Designing a minibinder for a RICIN domain-containing protein

How can a small helical protein grip a surface that is charged, polar and greasy all at once? This site on a RICIN domain-containing protein from Streptomycetaceae consists mostly of loops, with arginines and lysines beside aromatic rings, hydroxyls and exposed backbone. A binder has to make up for the water it displaces from the polar groups it covers.

Target sequence: MGLHGPRWTAAGIGFYPAPDVAWAGTACSGLEGVHTLTTGGKALNVPGSSTASGTQLTTATANGGSDHKWSFTRYSDGTYALVNQASGLCADVNRRFTSAGAKIIQWTCTGNPNQRWIVTPLNGGHTITSAKAKFLLTAASTADGALITQRAASGTALQKWTIG

Starting binder, 89 residues: MSVYERIEADPELAPLLTNPPPNAADPGFDPDAFIEKNFAALLALLGDSLAGYTREEIEERYERAAARPSVDEALDDLIDFLEEVVAAQ

Computed backbone of the complex, before any changes:
């Protein structure tokens, strides 16, 4: 990860302006911004475009709607909040569970570890892991309306997310 | 079965997984009684796993949860305690 202190700031170090060379190429803002998340050909979805806290997330056929769009906001430790564009609510592990099978809901953004996600490259996609529970964001099936829970890594394609 | 799945399978405890809990909007809803009942049920689920905890430690966790401004926050705190007890096994 490139940093300011490196090569070129206070000491008059000869430095090519870095946005396109060194620092701008870092992942400081690599995933920040608005994205879709797909697994099994389906988008991470808020059913019915709900704005209610406590609504469990599902998959759905992508439709370009704002409830299929998630703002990735990066914390200094490299984890992300995932904020739904339609509701303004954060992807959240229900009741802060650290056990497998817990629902993934949308909830008022708190900044707590159960709303922080570790995004790790995986061949052809990413895993998305609860910072608190260390379990993976998992779709139950490839069907529309498949429920989202956290589960131990199992190698299933339903834990592999394409960030669009 | 995970702790979450044990709660989900118990018809008496499964309502804790709803946000907000069922009946929370009812005119007669008593949040203190609701939390007390559900804490007692969670302690029963924990059983022997509590052997490493004193009565005072258990009561402190209950009092902290019961002091929260909402039932959802109280339940979150009780679940945190449950998960800590299980993890200490």
């Amino acid at each position: 990860m490139g940093l300011h202190g490196p090569r070129w700031t206070a000491a008059g170090i000869g430095f090519y302006p870095a946005p396109d060379v060194a620092w701008a190429g870092t992942a400081c803002s690599g995933l920040e911004g608005v994205h879709t998340l797909t697994t099994g050909g389906k988008a991470l979805n808020v059913p019915g475009s709900s704005t209610a806290s406590g609504t469990q997330l599902t998959t759905a056929t992508a439709n370009g709607g704002s409830d299929h769009k998630w703002s990735f906001t990066r914390y200094s430790d490299g984890t992300y909040a995932l904020v739904n564009q339609a509701s303004g609510l954060c992807a959240d592990v229900n009741r802060r569970f650290t056990s497998a099978g817990a629902k993934i809901i949308q909830w008022t953004c708190t900044g707590n570890p159960n709303q922080r996600w570790i995004v790790t490259p995986l061949n052809g996609g990413h895993t998305i892991t609860s910072a608190k529970a260390k379990f993976l964001l998992t779709a139950a099936s490839t069907a529309d309306g498949a429920l989202i829970t956290q589960r131990a890594a199992s190698g299933t394609a339903l834990q592999k997310w394409t960030i669009g | 079965m995970s702790v979450y799945e044990r709660i989900e399978a118990d018809p008496e405890l499964a309502p804790l997984l709803t946000n907000p809990p069922p009946n929370a909007a009812d005119p007669g809803f008593d949040p203190d009684a609701f939390i007390e009942k559900n804490f007692a049920a969670l302690l029963a689920l924990l059983g022997d796993s509590l052997a490493g905890y004193t009565r005072e430690e258990i009561e402190e966790r209950y009092e902290r949860a019961a002091a929260r401004p909402s039932v959802d926050e109280a339940l979150d705190d009780l679940i945190d305690f449950l998960e800590e007890v299980v993890a200490a096994q």

All structures and effects on binding described here come from modeling and have not been tested by experiment. Mutations always refer to the binder, and each variant is made from and compared with the parent sequence, the best design so far.

Variant 1. Problem: L17 packs against target F97 and makes a backbone hydrogen bond to N94. D76 forms a salt bridge with target R95, while E83 touches target F97 and hydrogen-bonds to T98 and S99. What does L17->A + D76->P + E83->K do? Solution: Predicted affinity decreases sharply, and the binder cannot be placed reliably. Lost packing, a proline within a helix and a reversed charge could each contribute.

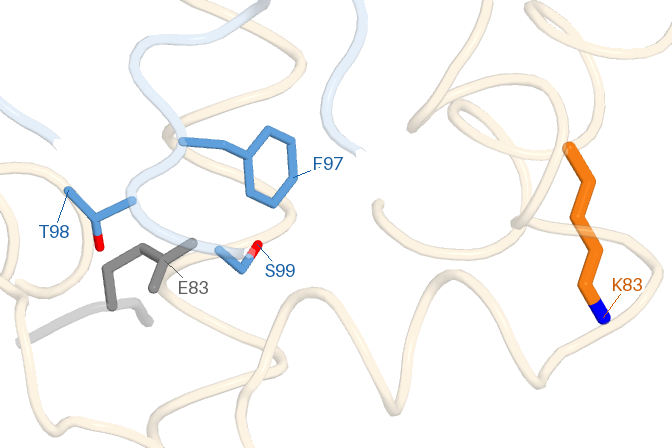
E83->K overlaid on the parent's pose near target F97, T98 and S99, with the old side chain gray, the new one orange and target residues blue. Each close-up shows one of several predicted models, with close polar atoms joined by dashes; the description keeps to bonds found in a majority of the models.

Variant 2. Problem: D80 forms salt bridges with target R96 and K132. What follows when D80->E lengthens the acid by one carbon? Solution: Predicted affinity is essentially unchanged, so the parent sequence stays. The glutamate only grazes both partners, suggesting that nearby negative charge may serve without close pairing.

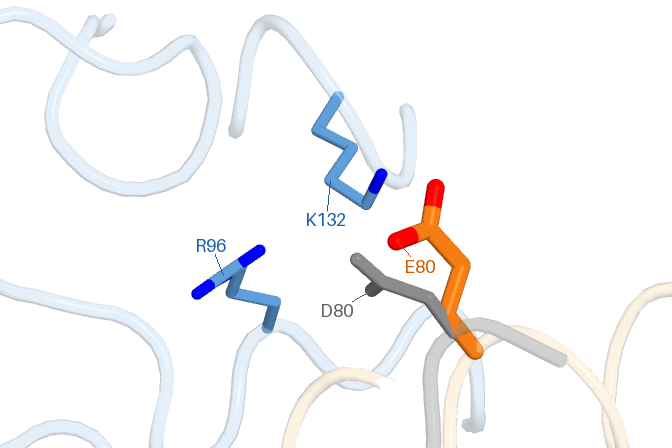
D80->E with target R96 and K132.

Variant 3. Problem: Y4, in the first helix, rests against target F97, G101 and A102 and makes a backbone hydrogen bond to S99. How does the larger ring of Y4->W fare? Solution: There is a large decrease in predicted affinity, with no dependable model of the complex. Tryptophan may fit poorly so close to the target's loop backbone.

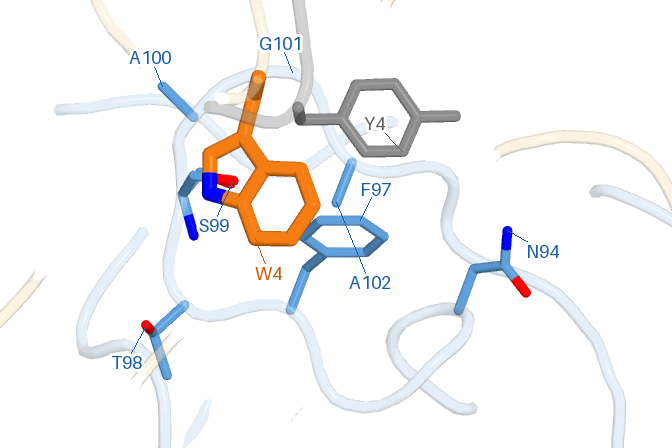
Y4->W overlaid on the parent's pose, with target residues including F97, S99, G101 and A102.

Variant 4. Problem: Y4->V offers the same target patch, around F97 and G101, a small branched side chain. What happens? Solution: Predicted affinity again decreases greatly, and the binding geometry is uncertain. Valine probably cannot cover what the ring covers. Taken with tryptophan, this suggests that shape matters beyond hydrophobicity.

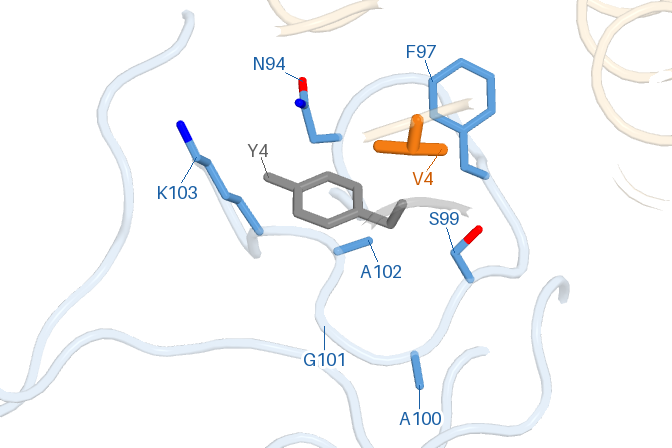
Y4->V with target residues including F97, S99, G101 and A102.

Variant 5. Problem: T18, in a binder loop, makes a backbone hydrogen bond to target R95. What does adding a negative charge with T18->D do? Solution: Predicted affinity increases, and this variant becomes the parent sequence. The backbone bond persists, binder S2 shifts its packing from target A100 to S99, and binder E83 loses its contact with target F97. These changes do not clearly explain the gain, though aspartate may suit the positive charge of nearby target R95 and K103.

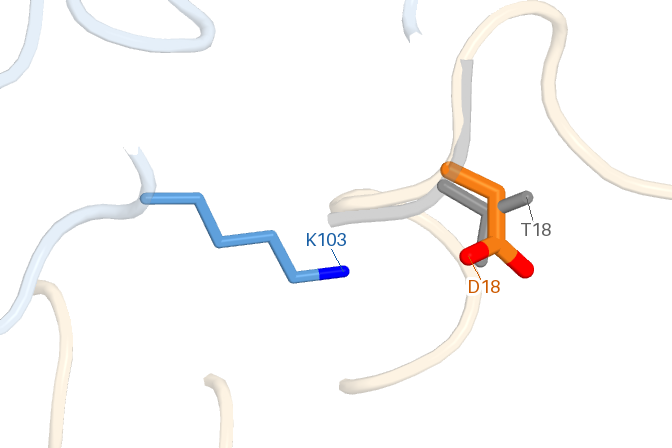
T18->D with target K103.

Variant 6. Problem: S49 lies in a binder loop and has no lasting contact with the target. Does S49->H change anything? Solution: Predicted affinity holds about level, and the mutation is not kept. Histidine finds no steady partner either, probably because it lies too far from the interface.

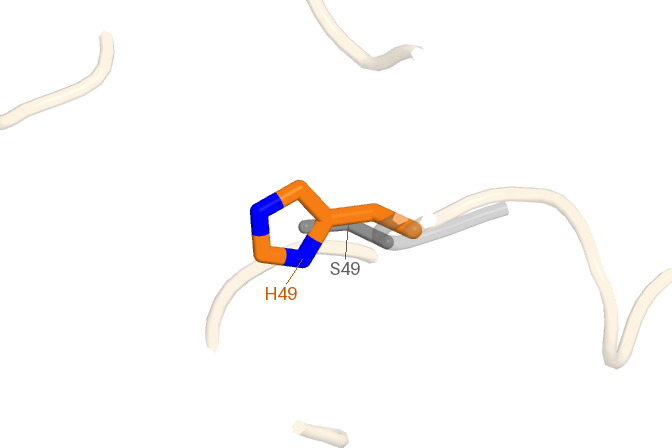
S49->H, with no target residue close enough to be drawn.

Variant 7. Problem: D80->A removes the carboxylate that pairs with target R96 and K132. What is the effect? Solution: Predicted affinity decreases. Alanine makes no stable target contact, and the interface rearranges: among other shifts, target R96 trades its salt bridge with binder D77 for one with D76, and binder Y4 loses its backbone bond to target S99. Since glutamate is tolerated here, the missing charge is a likely cause.

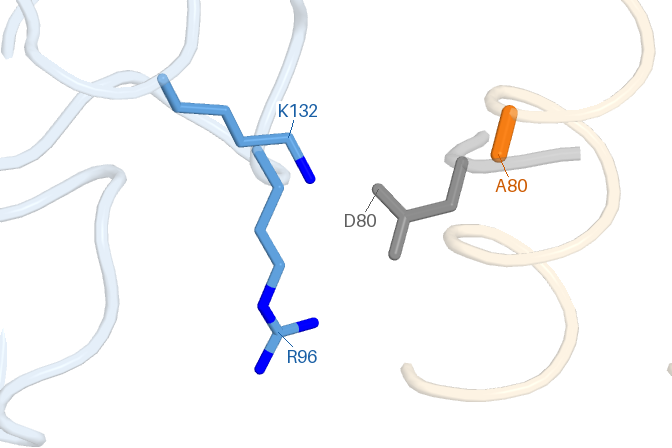
D80->A with target R96 and K132.

Variant 8. Problem: Y4 lies against the target loop around F97, L75 touches target R95, and E83 hydrogen-bonds to target T98 and S99. How does Y4->F + L75->I + E83->P compare? Solution: Predicted affinity decreases steeply, and no trustworthy arrangement emerges. Proline removes the hydrogen-bonding carboxylate and may distort the helix, but its effect cannot be separated from those of the two conservative mutations.

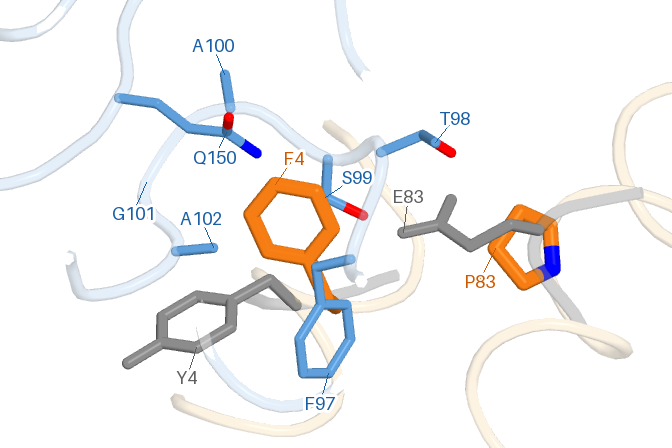
Y4->F + E83->P overlaid on the parent's pose, with target residues including F97, T98, S99 and G101.

Variant 9. Problem: S2 touches target S99, L16 makes a backbone hydrogen bond to target R95, and E83 engages target T98 and S99. What comes of S2->R + L16->N + E83->L? Solution: The result is a large decrease in predicted affinity, with the contacts unresolved. Leucine cannot reproduce glutamate's hydrogen bonds, though the added arginine or the loss of hydrophobic L16 could also matter.

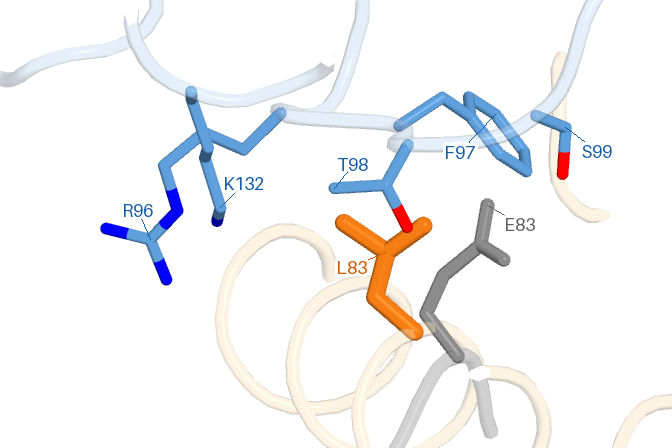
E83->L overlaid on the parent's pose, with target R96, F97, T98, S99 and K132.

Variant 10. Problem: S2 sits against target S99, E5 has no steady partner in the parent sequence, and D80 pairs with target R96 and K132. What about S2->A + E5->K + D80->P? Solution: Predicted affinity decreases strongly, leaving the binder's position in doubt. Together the mutations make the binder less negative against a basic site and put proline in a contacting helix, and either could be costly.

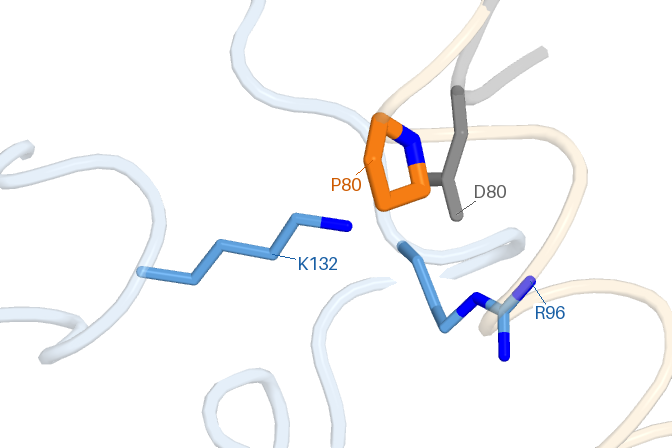
D80->P overlaid on the parent's pose, with target R96 and K132.

Variant 11. Problem: P21, in a binder loop, only brushes target R95. What happens when P21->E puts an acid there? Solution: Predicted affinity decreases sharply, and no reliable complex is found. So faint a contact does not explain the loss. Proline restricts the backbone and may hold the neighboring binder residues D18 and N19 in position.

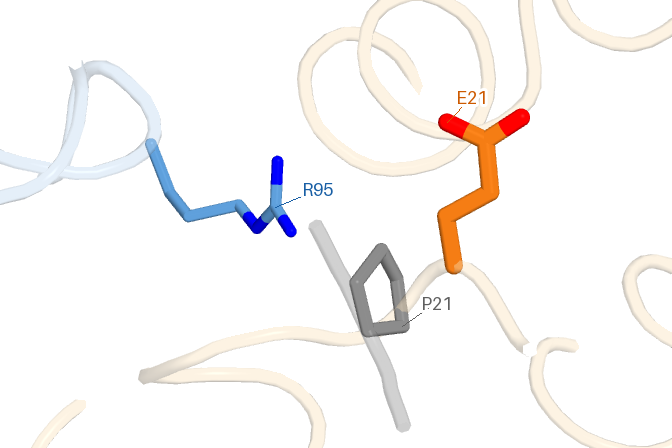
P21->E overlaid on the parent's pose, with target R95.

Variant 12. Problem: N19 packs against target G54 and W107. Binder D72 and D76 both form salt bridges with target R95, and they touch target W107 and R96, respectively. How does N19->H + D72->E + D76->R fare? Solution: A large decrease in predicted affinity follows, without a clear binding mode. The new arginine may be repelled by the target's arginines, and the other two mutations may crowd target W107.

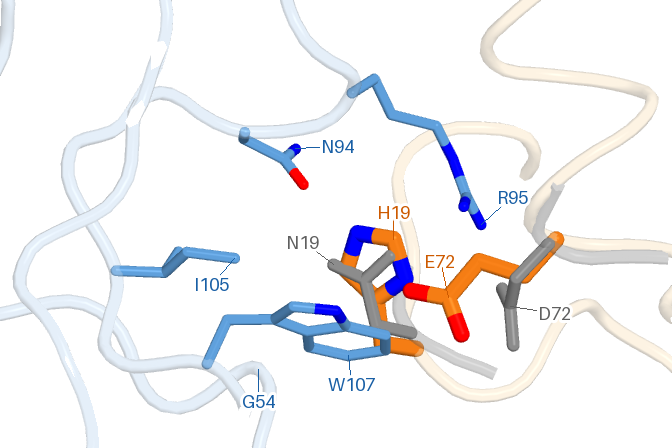
N19->H + D72->E overlaid on the parent's pose, with target G54, N94, R95, I105 and W107.

Variant 13. Problem: I79 rests on target F97, close to target R95 and R96. What does I79->E do in this mixed setting? Solution: Predicted affinity decreases, and the new contacts are uncertain. Despite the nearby arginines, this position probably needs a nonpolar side chain, since a carboxylate against the phenyl ring would shed water for little return.

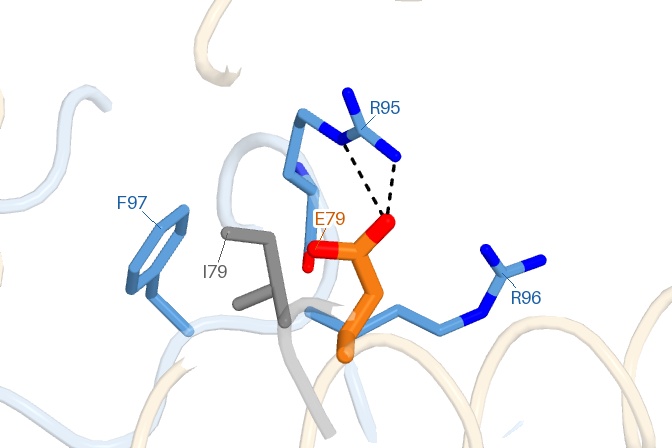
I79->E with target R95, R96 and F97.

Variant 14. Problem: Y4->V returns, now in the parent sequence carrying D18, where tyrosine contacts target F97, S99, G101 and A102. What is the result in this background? Solution: Predicted affinity decreases greatly here too, with no secure placement. The added loop charge evidently does not make up for the missing tyrosine.

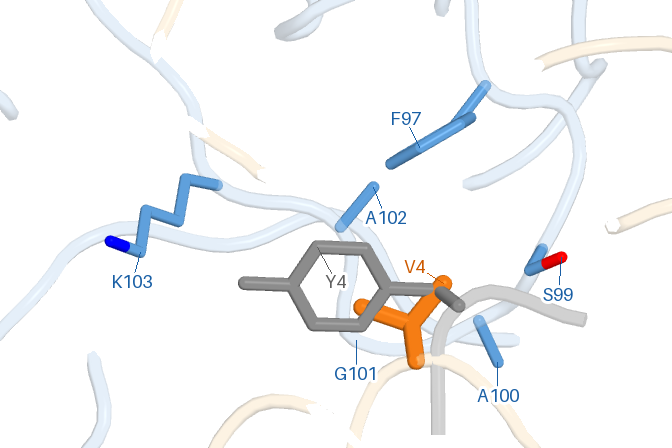
Y4->V with target F97, S99, A100, G101, A102 and K103.

Variant 15. Problem: E5 lacks a steady target contact, while binder L16 and L75 meet target R95 through a backbone hydrogen bond and packing, respectively. What follows from E5->A + L16->A + L75->H? Solution: Predicted affinity decreases by a wide margin, and the interface cannot be read with confidence. Replacing both leucines may loosen the binder's fold or its fit around target R95, but no single mutation can be blamed.

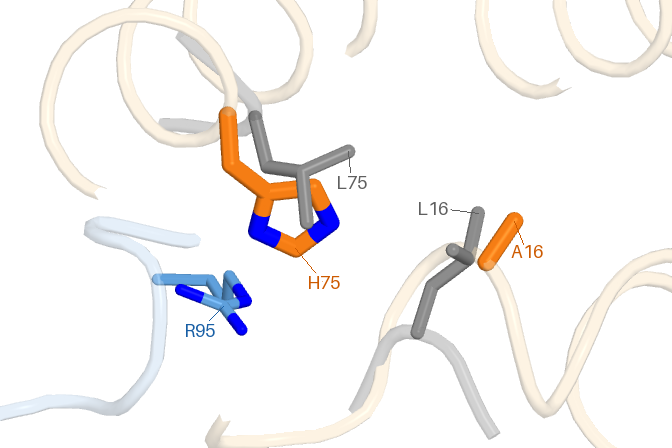
L16->A + L75->H overlaid on the parent's pose, with target R95.

Variant 16. Problem: Y4 covers the target patch around F97, N19 touches target G54 and W107, and D77 forms a salt bridge with target R96. What does Y4->F + N19->F + D77->A do? Solution: It brings a large decrease in predicted affinity and an ill-defined complex. A hydroxyl, an amide and a charge disappear together, and any of them might matter. Y4->F is never tested alone, so the hydroxyl's value remains open.

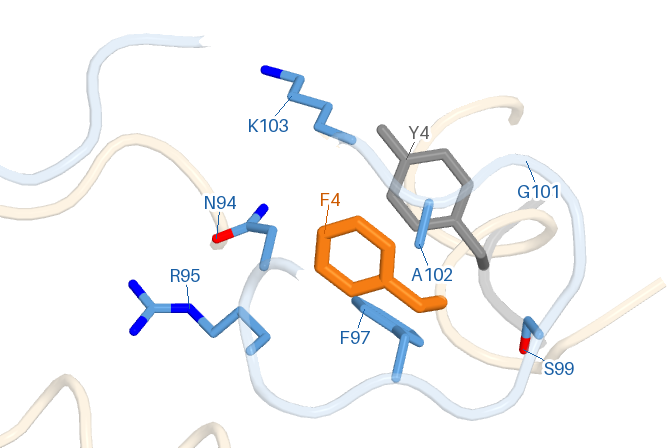
Y4->F overlaid on the parent's pose, with target residues including F97, S99, G101 and A102.

Variant 17. Problem: E5 has no regular partner, N19 lies against target G54 and W107, and I79 meets target F97. How does E5->D + N19->L + I79->M, which preserves net charge, compare? Solution: Predicted affinity decreases steeply, with no convincing bound structure. Position 19 may need a small polar group, or flexible methionine may pack less well than isoleucine.

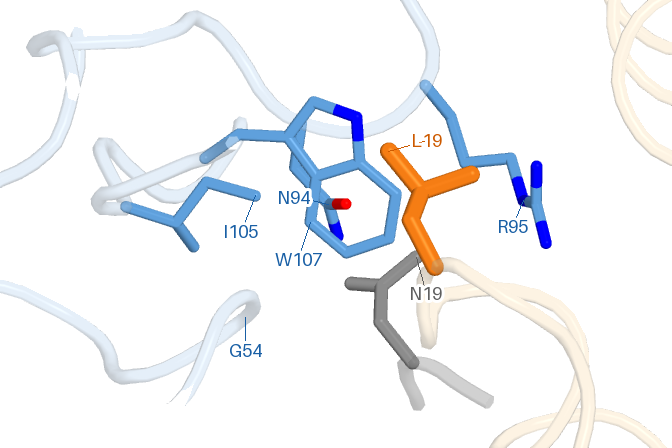
N19->L with target G54, N94, R95, I105 and W107.

Variant 18. Problem: Binder A24 is in a loop, A66 in the fourth helix and L78 in the fifth, and none contacts the target steadily. What is the effect of A24->Y + A66->K + L78->M? Solution: Predicted affinity increases greatly, and all three mutations are kept. Y24 only skims target R95, while K66 and M78 make no lasting target contact. Backbone hydrogen bonds appear from binder L17 to target K103 and from binder D72 to target R95. Those from binder L16 and D18 to target R95 disappear, as does the packing of binder S2 against target S99. Direct contacts do not explain the gain, so the mutations may act by adjusting the binder's own structure.

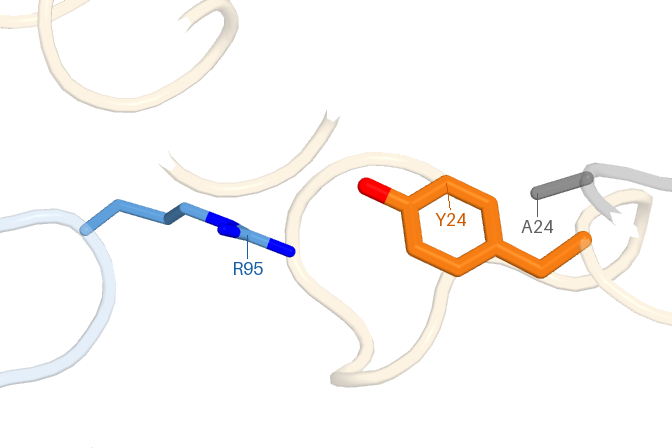
A24->Y with target R95.

The best design overall is variant 18, which carries T18->D + A24->Y + A66->K + L78->M and has much higher predicted affinity than the starting binder.

Final sequence: MSVYERIEADPELAPLLDNPPPNYADPGFDPDAFIEKNFAALLALLGDSLAGYTREEIEERYERAKARPSVDEALDDMIDFLEEVVAAQ

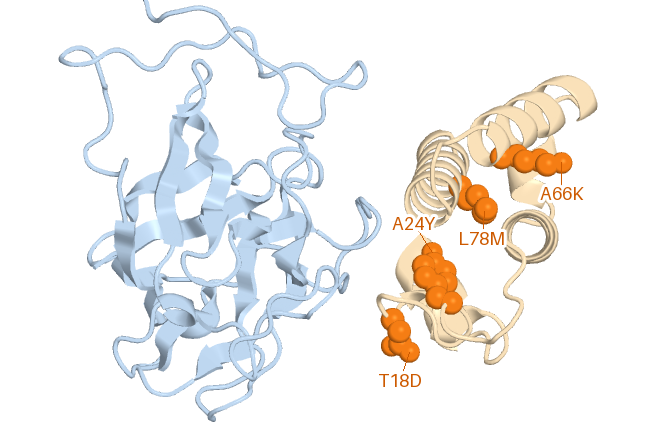
The final complex, with the target pale blue, the binder pale orange and the side chains that differ from the start shown as orange spheres.

What, then, does this target want? The predictions favor nonpolar packing around target F97, supplied by binder Y4, I7, L17 and I79. Tyrosine is strongly preferred to tryptophan or valine at position 4, where it also hydrogen-bonds to the backbone of target G101 in the final model. Isoleucine is preferred to an acid at position 79.

Around this patch, the predictions favor acids facing the target's basic residues. In the final model, binder D72 and D76 pair with target R95, which binder L75 also packs against. Binder D77 and D80 pair with target R96, D80 also reaches target K132, and binder D18 pairs with target K103. Either acid serves at position 80. Binder E83 hydrogen-bonds to target T98 and S99, while binder N19 lies against target W107 and hydrogen-bonds to target N94. An acid and a small amide look well suited to these two positions, although both are only mutated in combination.

The predictions also favor keeping binder P21 and carrying Y24, K66 and M78 as a set. They argue against adding an acid merely because an arginine is near, and against stripping the charge from position 80. With less certainty, since the evidence comes from combined mutations, they discourage prolines in the fifth helix and positive charges in place of its interface acids.